# Study guide: what makes a minibinder suit a DUF1573 domain-containing protein?

The target is a bacterial DUF1573 domain-containing protein.

Target sequence: MRLFLGILFLFMATGCAAQEEPDQYIWDFGSAKENAILTHEFIFKNNTSQMLTIQNVSTSCGCTISEVKQKILSPGESTTIEVSFNTKGYRGLVEQYVYVNTDDLDNPVLKYIIKAQVNPQASSKPQ

Starting binder, the first baseline: SLKEVERLVKIYEKKETILTTLAKETKEMSKNAPPEEKKINEKILKKIEKLQTMNNIDFMIEIAKEMKKPPPSALIYAIQPLA

Predicted complex (target, then binder):
Amino acid sequence: MRLFLGILFLFMATGCAAQEEPDQYIWDFGSAKENAILTHEFIFKNNTSQMLTIQNVSTSCGCTISEVKQKILSPGESTTIEVSFNTKGYRGLVEQYVYVNTDDLDNPVLKYIIKAQVNPQASSKPQ
Amino acid sequence: SLKEVERLVKIYEKKETILTTLAKETKEMSKNAPPEEKKINEKILKKIEKLQTMNNIDFMIEIAKEMKKPPPSALIYAIQPLA
Repeated sequence: MRLFLGILFLFMATGCAAQEEPDQYIWDFGSAKENAILTHEFIFKNNTSQMLTIQNVSTSCGCTISEVKQKILSPGESTTIEVSFNTKGYRGLVEQYVYVNTDDLDNPVLKYIIKAQVNPQASSKPQ
Repeated sequence: SLKEVERLVKIYEKKETILTTLAKETKEMSKNAPPEEKKINEKILKKIEKLQTMNNIDFMIEIAKEMKKPPPSALIYAIQPLA
């Protein structure tokens, strides 16, 4: 029986080296137009062994948080945090932070990051 | 309550890290932002700087006050673990 080494190396060799999901805490919209609404859903998971309550979610003025569907999570449960970013008035590289406040005494705040490159809209005026 | 005091002490123990991180994040959010958001972020940065210069007692009093308010900005939420 020669199963010993094959098991250990399945993780590294088989999947084009990209076995991980995209970063759960950072979302990059890439290139985006000015005056657009960009939307993303982060997955928030209770990784603790206790009930976890999302007390509030806050962000900068350029972002809007939709209603959180489930604020009280059993261990291992997940919910979504929907973020909308209005690019109006932004130009260039943008980094916006979303703070999730919880009743976890050890790690009370979880951060999500929104990134974008906001390009000016082409002028419609004769120049 | 004694639990509230313990939480404030834990925030104080991490005071410099929390304030430095929030200032850095506020500056990043202000980059390439419209002027009205830059003005708001400038006010937040001034508040962070003031908190950094406070003695320990004044800092804990100010944080306790902020923990009781509805959070108007990222600073308040980032240091408001159970508000």

The structures here are predicted, and each verdict on binding is computed from them, not measured.

## Trial 1: M29K and E37G

Q: If you have time, could you check for me whether M29K with E37G, on binder helices 1 and 2, is predicted to give the target a stronger partner than the baseline?

A: No, a weaker one is predicted. In the baseline, binder Met29 packs on target Gln96 and Tyr97, and its backbone hydrogen-bonds to Gln96. Binder Glu37 packs on Cys61 and Tyr90, with hydrogen bonds to Tyr90 and the backbone of Gly62. The variant has no reliable predicted pose, so its new contacts are unknown. Glycine has no side chain to replace glutamate's contacts, which may contribute. The baseline stays.

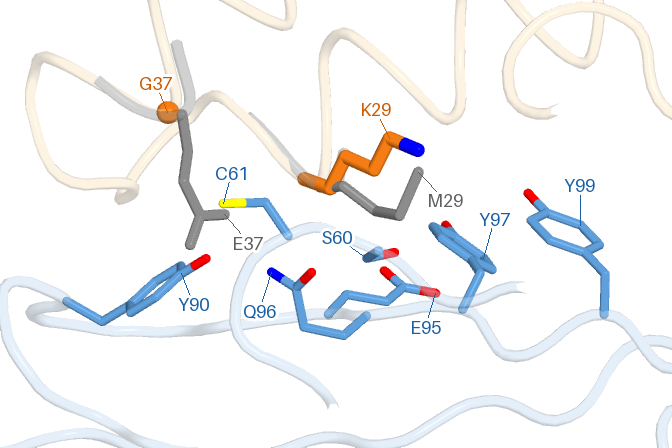
M29K and E37G, with the old side chains in gray, the new ones in orange and target residues including Cys61, Tyr90, Gln96 and Tyr97 in blue. These views use one predicted model apiece and draw its polar contacts as dashes; the discussion ignores those that don't recur across predictions.

## Trial 2: P71E and P81S

Q: State whether P71E, in a binder loop, combined with P81S, on helix 4, is predicted to be favourable or unfavourable for binding.

A: Favourable, by a large predicted margin. Pro71 only grazes target Asn56, and Glu71 makes no lasting contact. Pro81 packs on Pro108, whereas Ser81 packs on Tyr99 and Val109. The whole pose shifts: binder Tyr77 gains a hydrogen bond to Asn56, Glu25 loses one to Tyr99, and Glu28 no longer sits near the like-charged Glu95. The gain probably reflects this new docking as a whole, and neither mutation can be credited alone. Both carry forward into the new baseline.

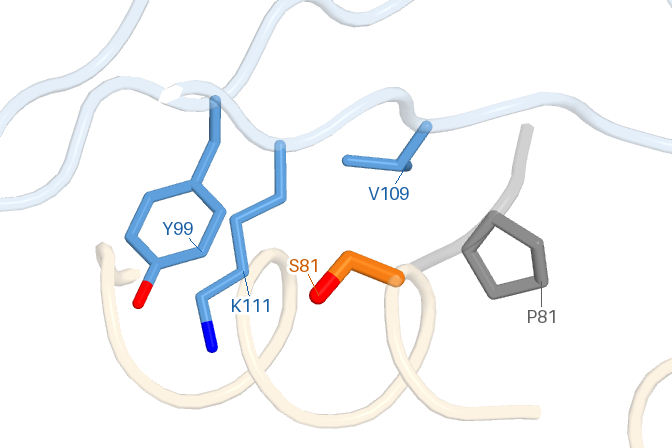
P81S beside target Tyr99, Val109 and Lys111, with the old binder laid onto the new pose.

## Trial 3: E25D, E37A and S81G

Q: Answer with up, down, or flat: how is the variant with E25D (helix 1), E37A (helix 2) and S81G (helix 4) predicted to affect binding?

A: Down, and far down, in the prediction. Asp25 keeps Glu25's packing on target Tyr97 and its salt bridge with Lys111. Ala37 gives up packing on Cys61 for a faint touch on Tyr90, and Gly81 keeps only a trace of Ser81's contact with Val109. Binder Tyr77 also loses its hydrogen bond to Asn56. Smaller side chains at 37 and 81 may leave too little contact, though the mutations are not separated. The baseline stays.

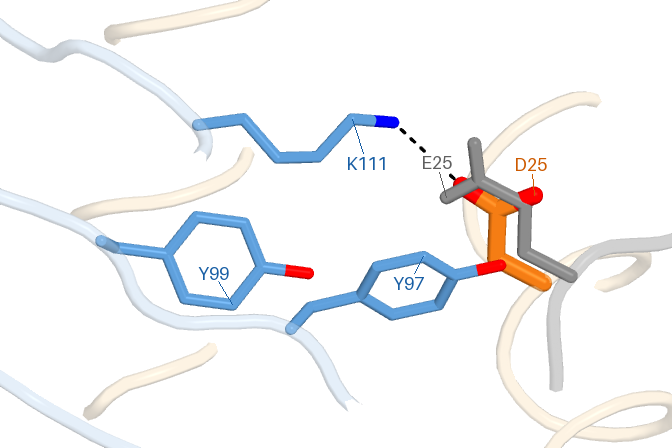
E25D beside target Tyr97, Tyr99 and Lys111.

## Trial 4: E37A and A78I

Q: Is the variant with E37A, on helix 2, and A78I, on helix 4, predicted to be worse at binding than the baseline?

A: Yes, far worse in the prediction. Ala37 again trades packing on target Cys61 for a slight touch on Tyr90. Ile78 keeps Ala78's packing on Tyr99 and adds Ser60, yet nearby binder Tyr77 loses its hydrogen bond to Asn56 and its packing on Ser58 and Tyr99. The bulkier isoleucine may disturb Tyr77, but that is an inference from a paired change. The baseline stays.

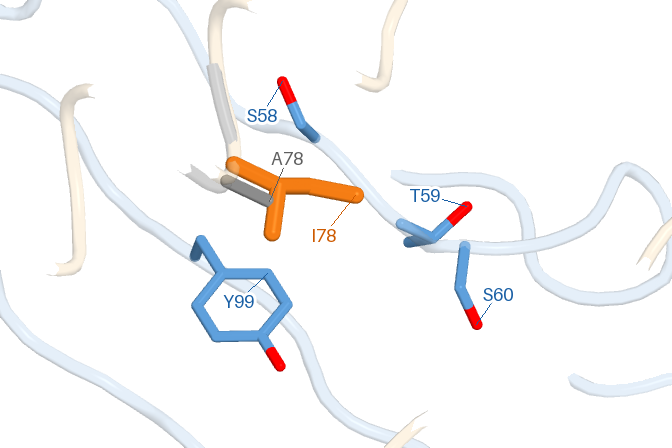
A78I beside target Ser58, Thr59, Ser60 and Tyr99, with the old binder laid onto the new pose.

## Trial 5: E25Q and Y77W

Q: If you have time, could you check for me whether E25Q, on helix 1, with Y77W, on helix 4, is predicted to give the target a stronger partner than the baseline?

A: No, a weaker one is predicted. Gln25 still packs on target Tyr97 but loses the salt bridge with Lys111, as expected for an uncharged side chain. Tyr77 hydrogen-bonds to Asn56 and packs on Asn56, Ser58, Tyr99, Asn101 and Val109. Trp77 keeps only the last three packing contacts. Either loss could matter, and extra aromatic bulk does not make up for them. The baseline stays.

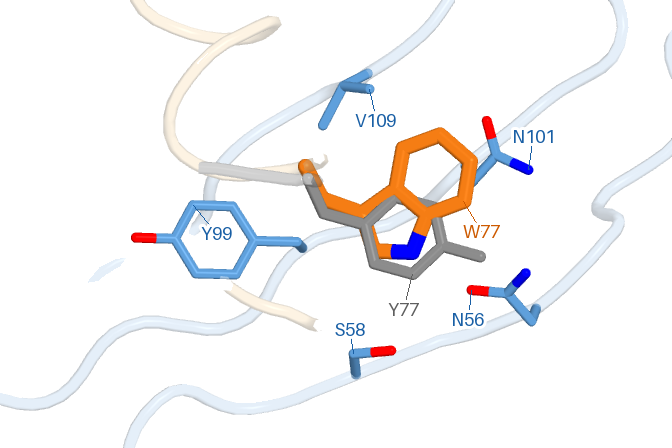
Y77W beside target Asn56, Ser58, Tyr99, Asn101 and Val109.

## Trial 6: E25D and E37Q

Q: State whether E25D, on helix 1, combined with E37Q, on helix 2, is predicted to be favourable or unfavourable for binding.

A: Unfavourable, according to the prediction. Asp25 packs on target Tyr97, as Glu25 does, but here the salt bridge with Lys111 is gone. Gln37 keeps Glu37's packing on Cys61. The shorter aspartate may hold Lys111 less dependably, since the same residue kept that bridge in Trial 3. The contacts show no loss from E37Q. The baseline stays.

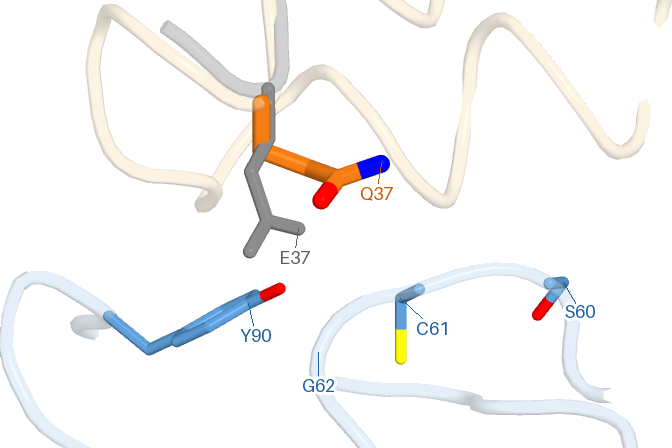
E37Q beside target Ser60, Cys61, Gly62 and Tyr90.

## Trial 7: I40T and A74S

Q: Answer with up, down, or flat: how is the variant with I40T, on helix 2, and A74S, on helix 4, predicted to affect binding?

A: Flat, in the prediction. Thr40 packs on target Cys61 just as Ile40 does. Ser74 makes the same faint contacts with Ser58, Thr59 and Tyr99 as Ala74. These small changes leave the listed contacts intact, which fits the verdict. With no predicted gain, neither mutation is carried forward.

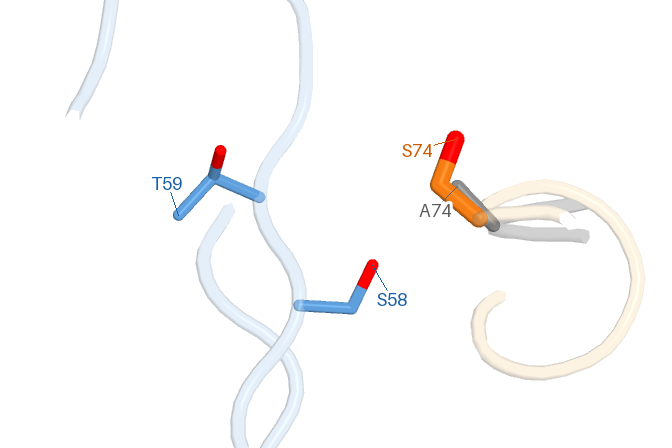
A74S beside target Ser58 and Thr59.

## Trial 8: N32G, P34S and E37L

Q: Is the variant with N32G and P34S, in the loop after helix 1, and E37L, on helix 2, predicted to be worse at binding than the baseline?

A: Yes, far worse in the prediction. Asn32 pairs backbone to backbone with target Arg91, packs on Arg91 and Gly92, and uses its side chain to hydrogen-bond to the backbone of Leu93. Gly32 has only backbone bonds, to Arg91 and Leu93. Pro34 packs on Gly89 and Tyr90; Ser34 packs on Gly89 alone, with a backbone bond there. Leu37 leaves Cys61 for Gly89 and Tyr90. Lost side-chain contact in the loop may explain the drop, though three mutations are mixed. The baseline stays.

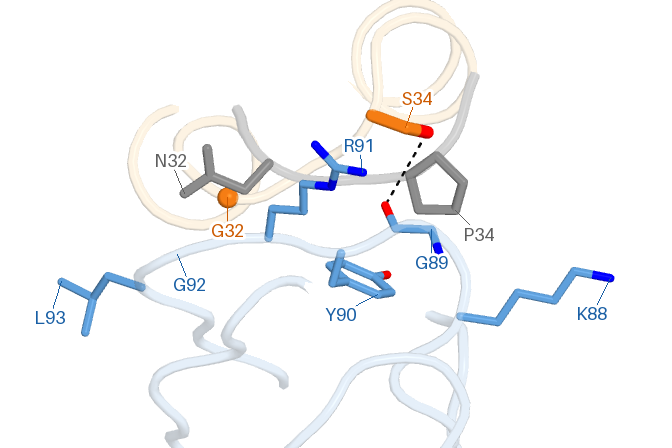
N32G and P34S beside target residues Lys88 to Leu93.

## Trial 9: R7Y, E37Q and S81H

Q: If you have time, could you check for me whether R7Y (helix 1), E37Q (helix 2) and S81H (helix 4) are together predicted to give the target a stronger partner than the baseline?

A: Yes, a stronger partner is predicted. Tyr7 packs on target Pro108, as Arg7 does, and Gln37 stays on Cys61. His81 keeps Ser81's packing on Tyr99 and Val109, adds Lys111, and hydrogen-bonds through its side chain to the backbone of Val109. The larger, polar histidine is a plausible source of the gain, but the trial does not isolate it. All three mutations join the baseline, alongside P71E and P81S.

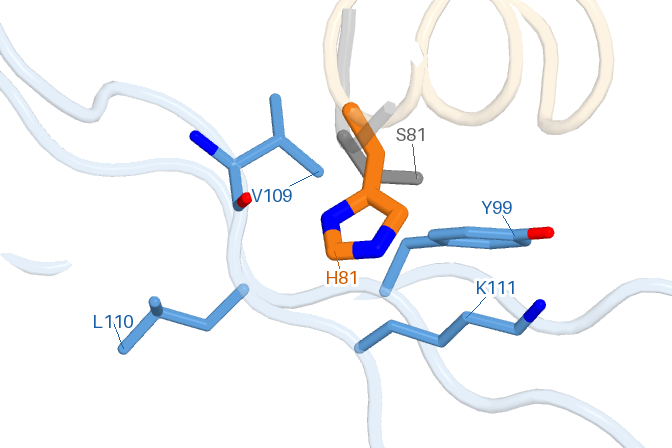
S81H beside target Tyr99, Val109, Leu110 and Lys111.

## Trial 10: P34I and A74K

Q: State whether P34I, in the loop after helix 1, combined with A74K, on helix 4, is predicted to be favourable or unfavourable for binding.

A: Unfavourable, by a large predicted margin. Pro34 packs on target Gly89 and Tyr90, while Ala74 lightly touches Ser58, Thr59, Ser60 and Tyr99. The variant's placement is too uncertain to read new contacts. Lysine is much larger than alanine and charged, so it may fit poorly at 74, but P34I could equally be responsible. The baseline stays.

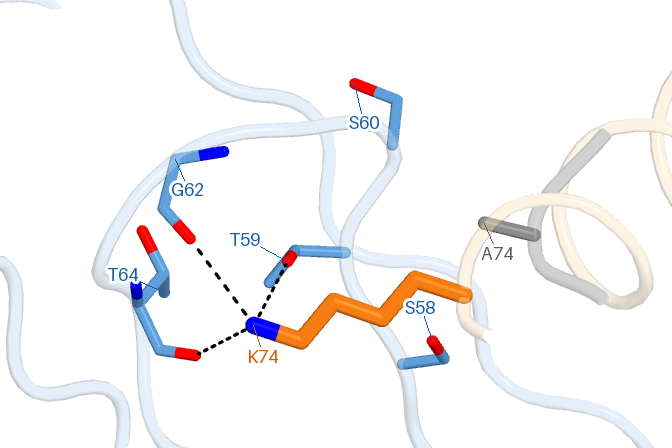
A74K beside target Ser58, Thr59, Ser60, Gly62 and Thr64.

## Trial 11: A33G and A78L

Q: Answer with up, down, or flat: how is the variant with A33G, in the loop after helix 1, and A78L, on helix 4, predicted to affect binding?

A: Down, and far down, in the prediction. Gly33 swaps Ala33's packing on target Tyr90 for a backbone-to-backbone bond with Gly89. Leu78 still packs on Tyr99. Elsewhere, binder Glu25 loses Tyr97 and its salt bridge with Lys111, and Met29 loses Ser60. Added bulk at 78 may push helix 1 out of place, but the contacts do not settle which mutation is to blame. The baseline stays.

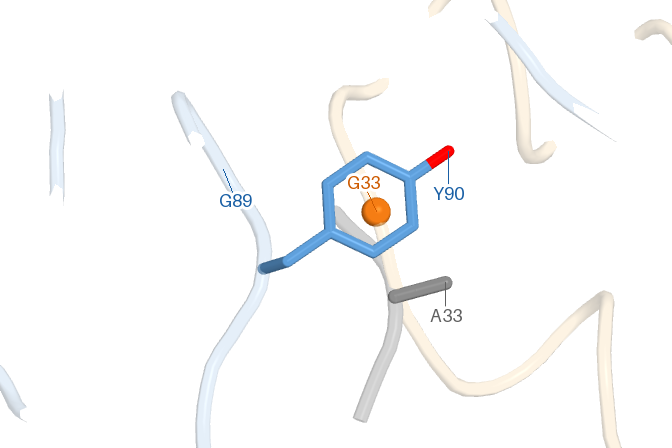
A33G beside target Gly89 and Tyr90.

## Trial 12: E71K and Y77Q

Q: Is the variant with E71K, in a loop, and Y77Q, on helix 4, predicted to be worse at binding than the baseline?

A: Yes, far worse in the prediction. Glu71 merely brushes target Asn56. Tyr77 does much more, with a hydrogen bond to Asn56 and packing on Asn56, Ser58, Tyr99, Asn101 and Val109. No trustworthy pose emerges for the variant. Glutamine lacks tyrosine's aromatic ring, so lost packing is a likely contributor, although E71K is present too. The baseline stays.

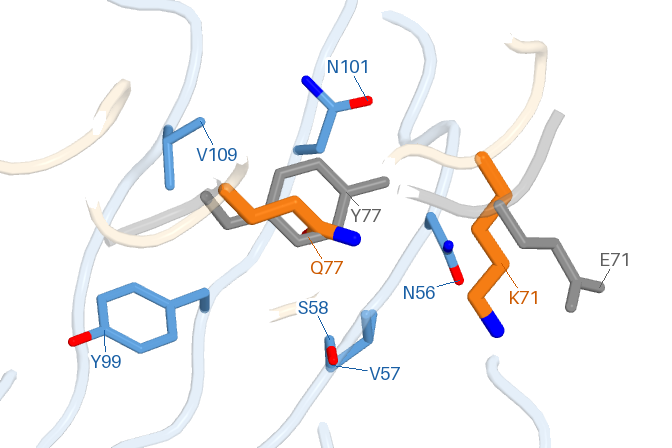
Y77Q and E71K beside target residues including Asn56, Ser58, Tyr99 and Val109, with the variant laid onto the earlier design's pose.

## Trial 13: M29K, N32R and P34G

Q: If you have time, could you check for me whether M29K, on helix 1, with N32R and P34G, in the loop after it, is predicted to give the target a stronger partner than the baseline?

A: No, a far weaker one is predicted. Met29 packs on target Ser60 and Tyr97. Lys29 packs on Glu95 and Tyr97, with a salt bridge to Glu95 and a hydrogen bond to Tyr97, but sits near the like-charged Lys111. Arg32 barely reaches Leu93, losing Asn32's bonds and packing, and Gly34 replaces packing on Gly89 and Tyr90 with a backbone bond to Leu93. The pose shifts: binder Pro35, Glu36 and Gln37 gain contacts with Arg91, Tyr90 and the backbone of Glu95, while Lys3 loses its salt bridge with Asp106 and Glu25 loses Tyr97 and Lys111. The new contacts apparently do not repay those losses. The baseline stays.

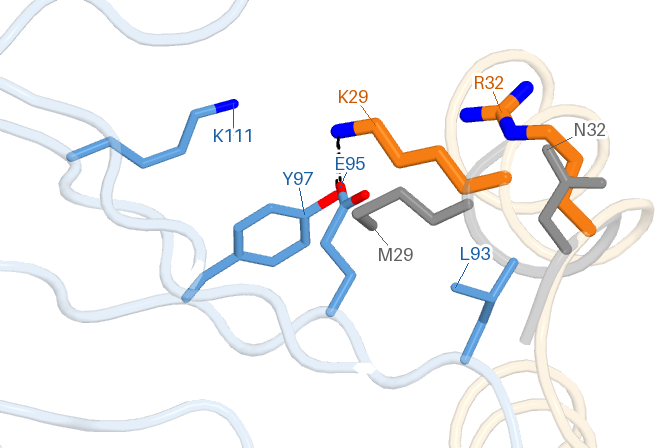
M29K and N32R beside target Leu93, Glu95, Tyr97 and Lys111, with the old binder laid onto the new pose.

## Trial 14: Y7I and M29V

Q: State whether Y7I combined with M29V, both on helix 1, is predicted to be favourable or unfavourable for binding.

A: Unfavourable, by a large predicted margin. Tyr7 packs on target Pro108, and Met29 packs on Ser60 and Tyr97. The variant's pose is too uncertain to show what replaces them. Valine is smaller than methionine and isoleucine lacks an aromatic ring, so either change could cost packing. The baseline stays.

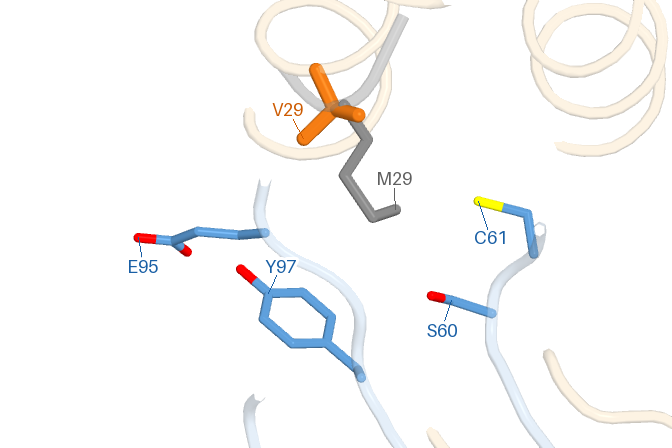
M29V beside target Ser60, Cys61, Glu95 and Tyr97, with the variant laid onto the earlier design's pose.

## Trial 15: K3P, M29I and P34H

Q: Answer with up, down, or flat: how is the variant with K3P and M29I, on helix 1, and P34H, in the loop after it, predicted to affect binding?

A: Down, and far down, in the prediction. Lys3 packs on target Leu105 and forms a salt bridge with Asp106, Met29 packs on Ser60 and Tyr97, and Pro34 packs on Gly89 and Tyr90. No dependable pose shows their replacements. Proline has no charge with which to keep the Asp106 bridge, a probable part of the loss. The baseline stays.

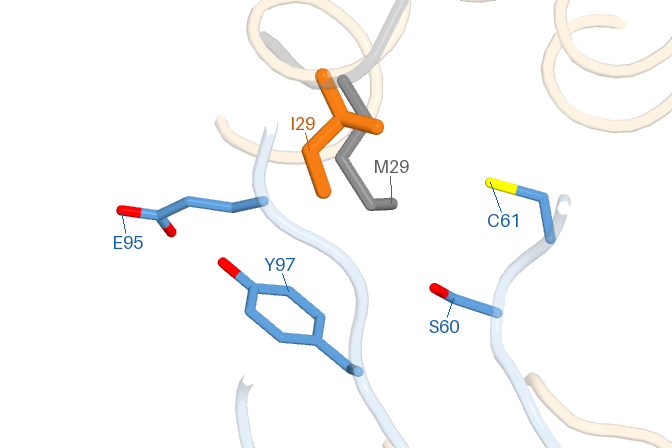
M29I beside target Ser60, Cys61, Glu95 and Tyr97, with the variant laid onto the earlier design's pose.

## Trial 16: N32G, P34S and Q37G

Q: Is the variant with N32G and P34S, in the loop after helix 1, and Q37G, on helix 2, predicted to be worse at binding than the baseline?

A: Yes, far worse in the prediction. Gly32 keeps the backbone pairing with target Arg91 but loses Asn32's packing and its side-chain bond to the backbone of Leu93. Ser34 packs on Gly89 but not Tyr90, and Gly37 drops Gln37's contact with Cys61. Binder Lys3 also loses its salt bridge with Asp106, and Met29 loses Ser60. Removing side chains probably strips away needed contact, with no single mutation identified as the cause. The baseline stays.

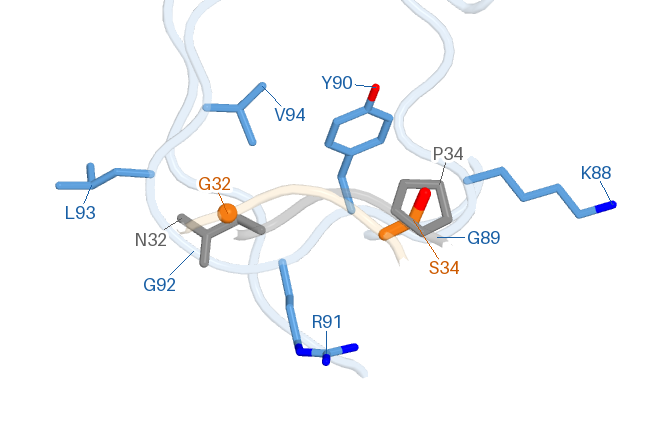
N32G and P34S beside target residues Lys88 to Val94.

## The final design

The best predicted design is therefore the Trial 9 variant, carrying R7Y, E37Q, P71E and S81H, the last replacing the serine introduced by P81S. It is predicted to bind far better than the starting design.

Final binder: SLKEVEYLVKIYEKKETILTTLAKETKEMSKNAPPEQKKINEKILKKIEKLQTMNNIDFMIEIAKEMKKPEPSALIYAIQHLA

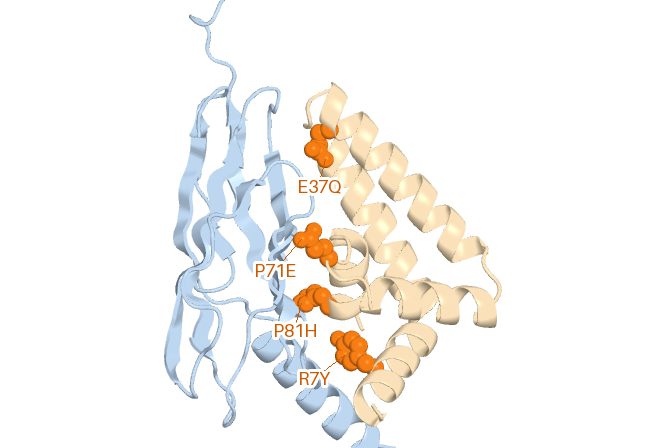
The whole final complex, with the target in pale blue, the binder in pale orange and the side chains that differ from the start as orange spheres.

## What this target wants from a binder

Every variant combines mutations, so these lessons are what the predictions favor, not proven rules.

On helix 4, they favor Tyr77, which reaches target Asn56, Ser58, Tyr99, Asn101 and Val109; variants with tryptophan or glutamine there both fall. Position 81 suits a polar side chain that can meet Tyr99 and Val109, with histidine in the best design and glycine in a losing one. Small residues look safest at 74 and 78: serine at 74 is neutral, while variants with lysine there, or isoleucine or leucine at 78, do far worse.

On helix 1, Glu25 pairs its negative charge with Lys111, and variants with aspartate or glutamine do worse. Met29 offers uncharged packing on Ser60 and Tyr97; lysine, valine and isoleucine appear only in losing variants. Lys3 suits the acidic Asp106, and Tyr7 packs on Pro108, though each has little testing.

In the loop, Asn32 serves Arg91, Gly92 and Leu93, while Ala33 and Pro34 pack around Gly89 and Tyr90. Every substitution tried at these three positions belongs to a losing variant. At 37, glutamine keeps contact with Cys61 and is compatible with the best design, whereas alanine, glycine and leucine occur only in losing ones.

The predictions therefore advise against trimming the loop to glycine, adding bulk at 78, or giving up the charge at 25 or the tyrosine at 77.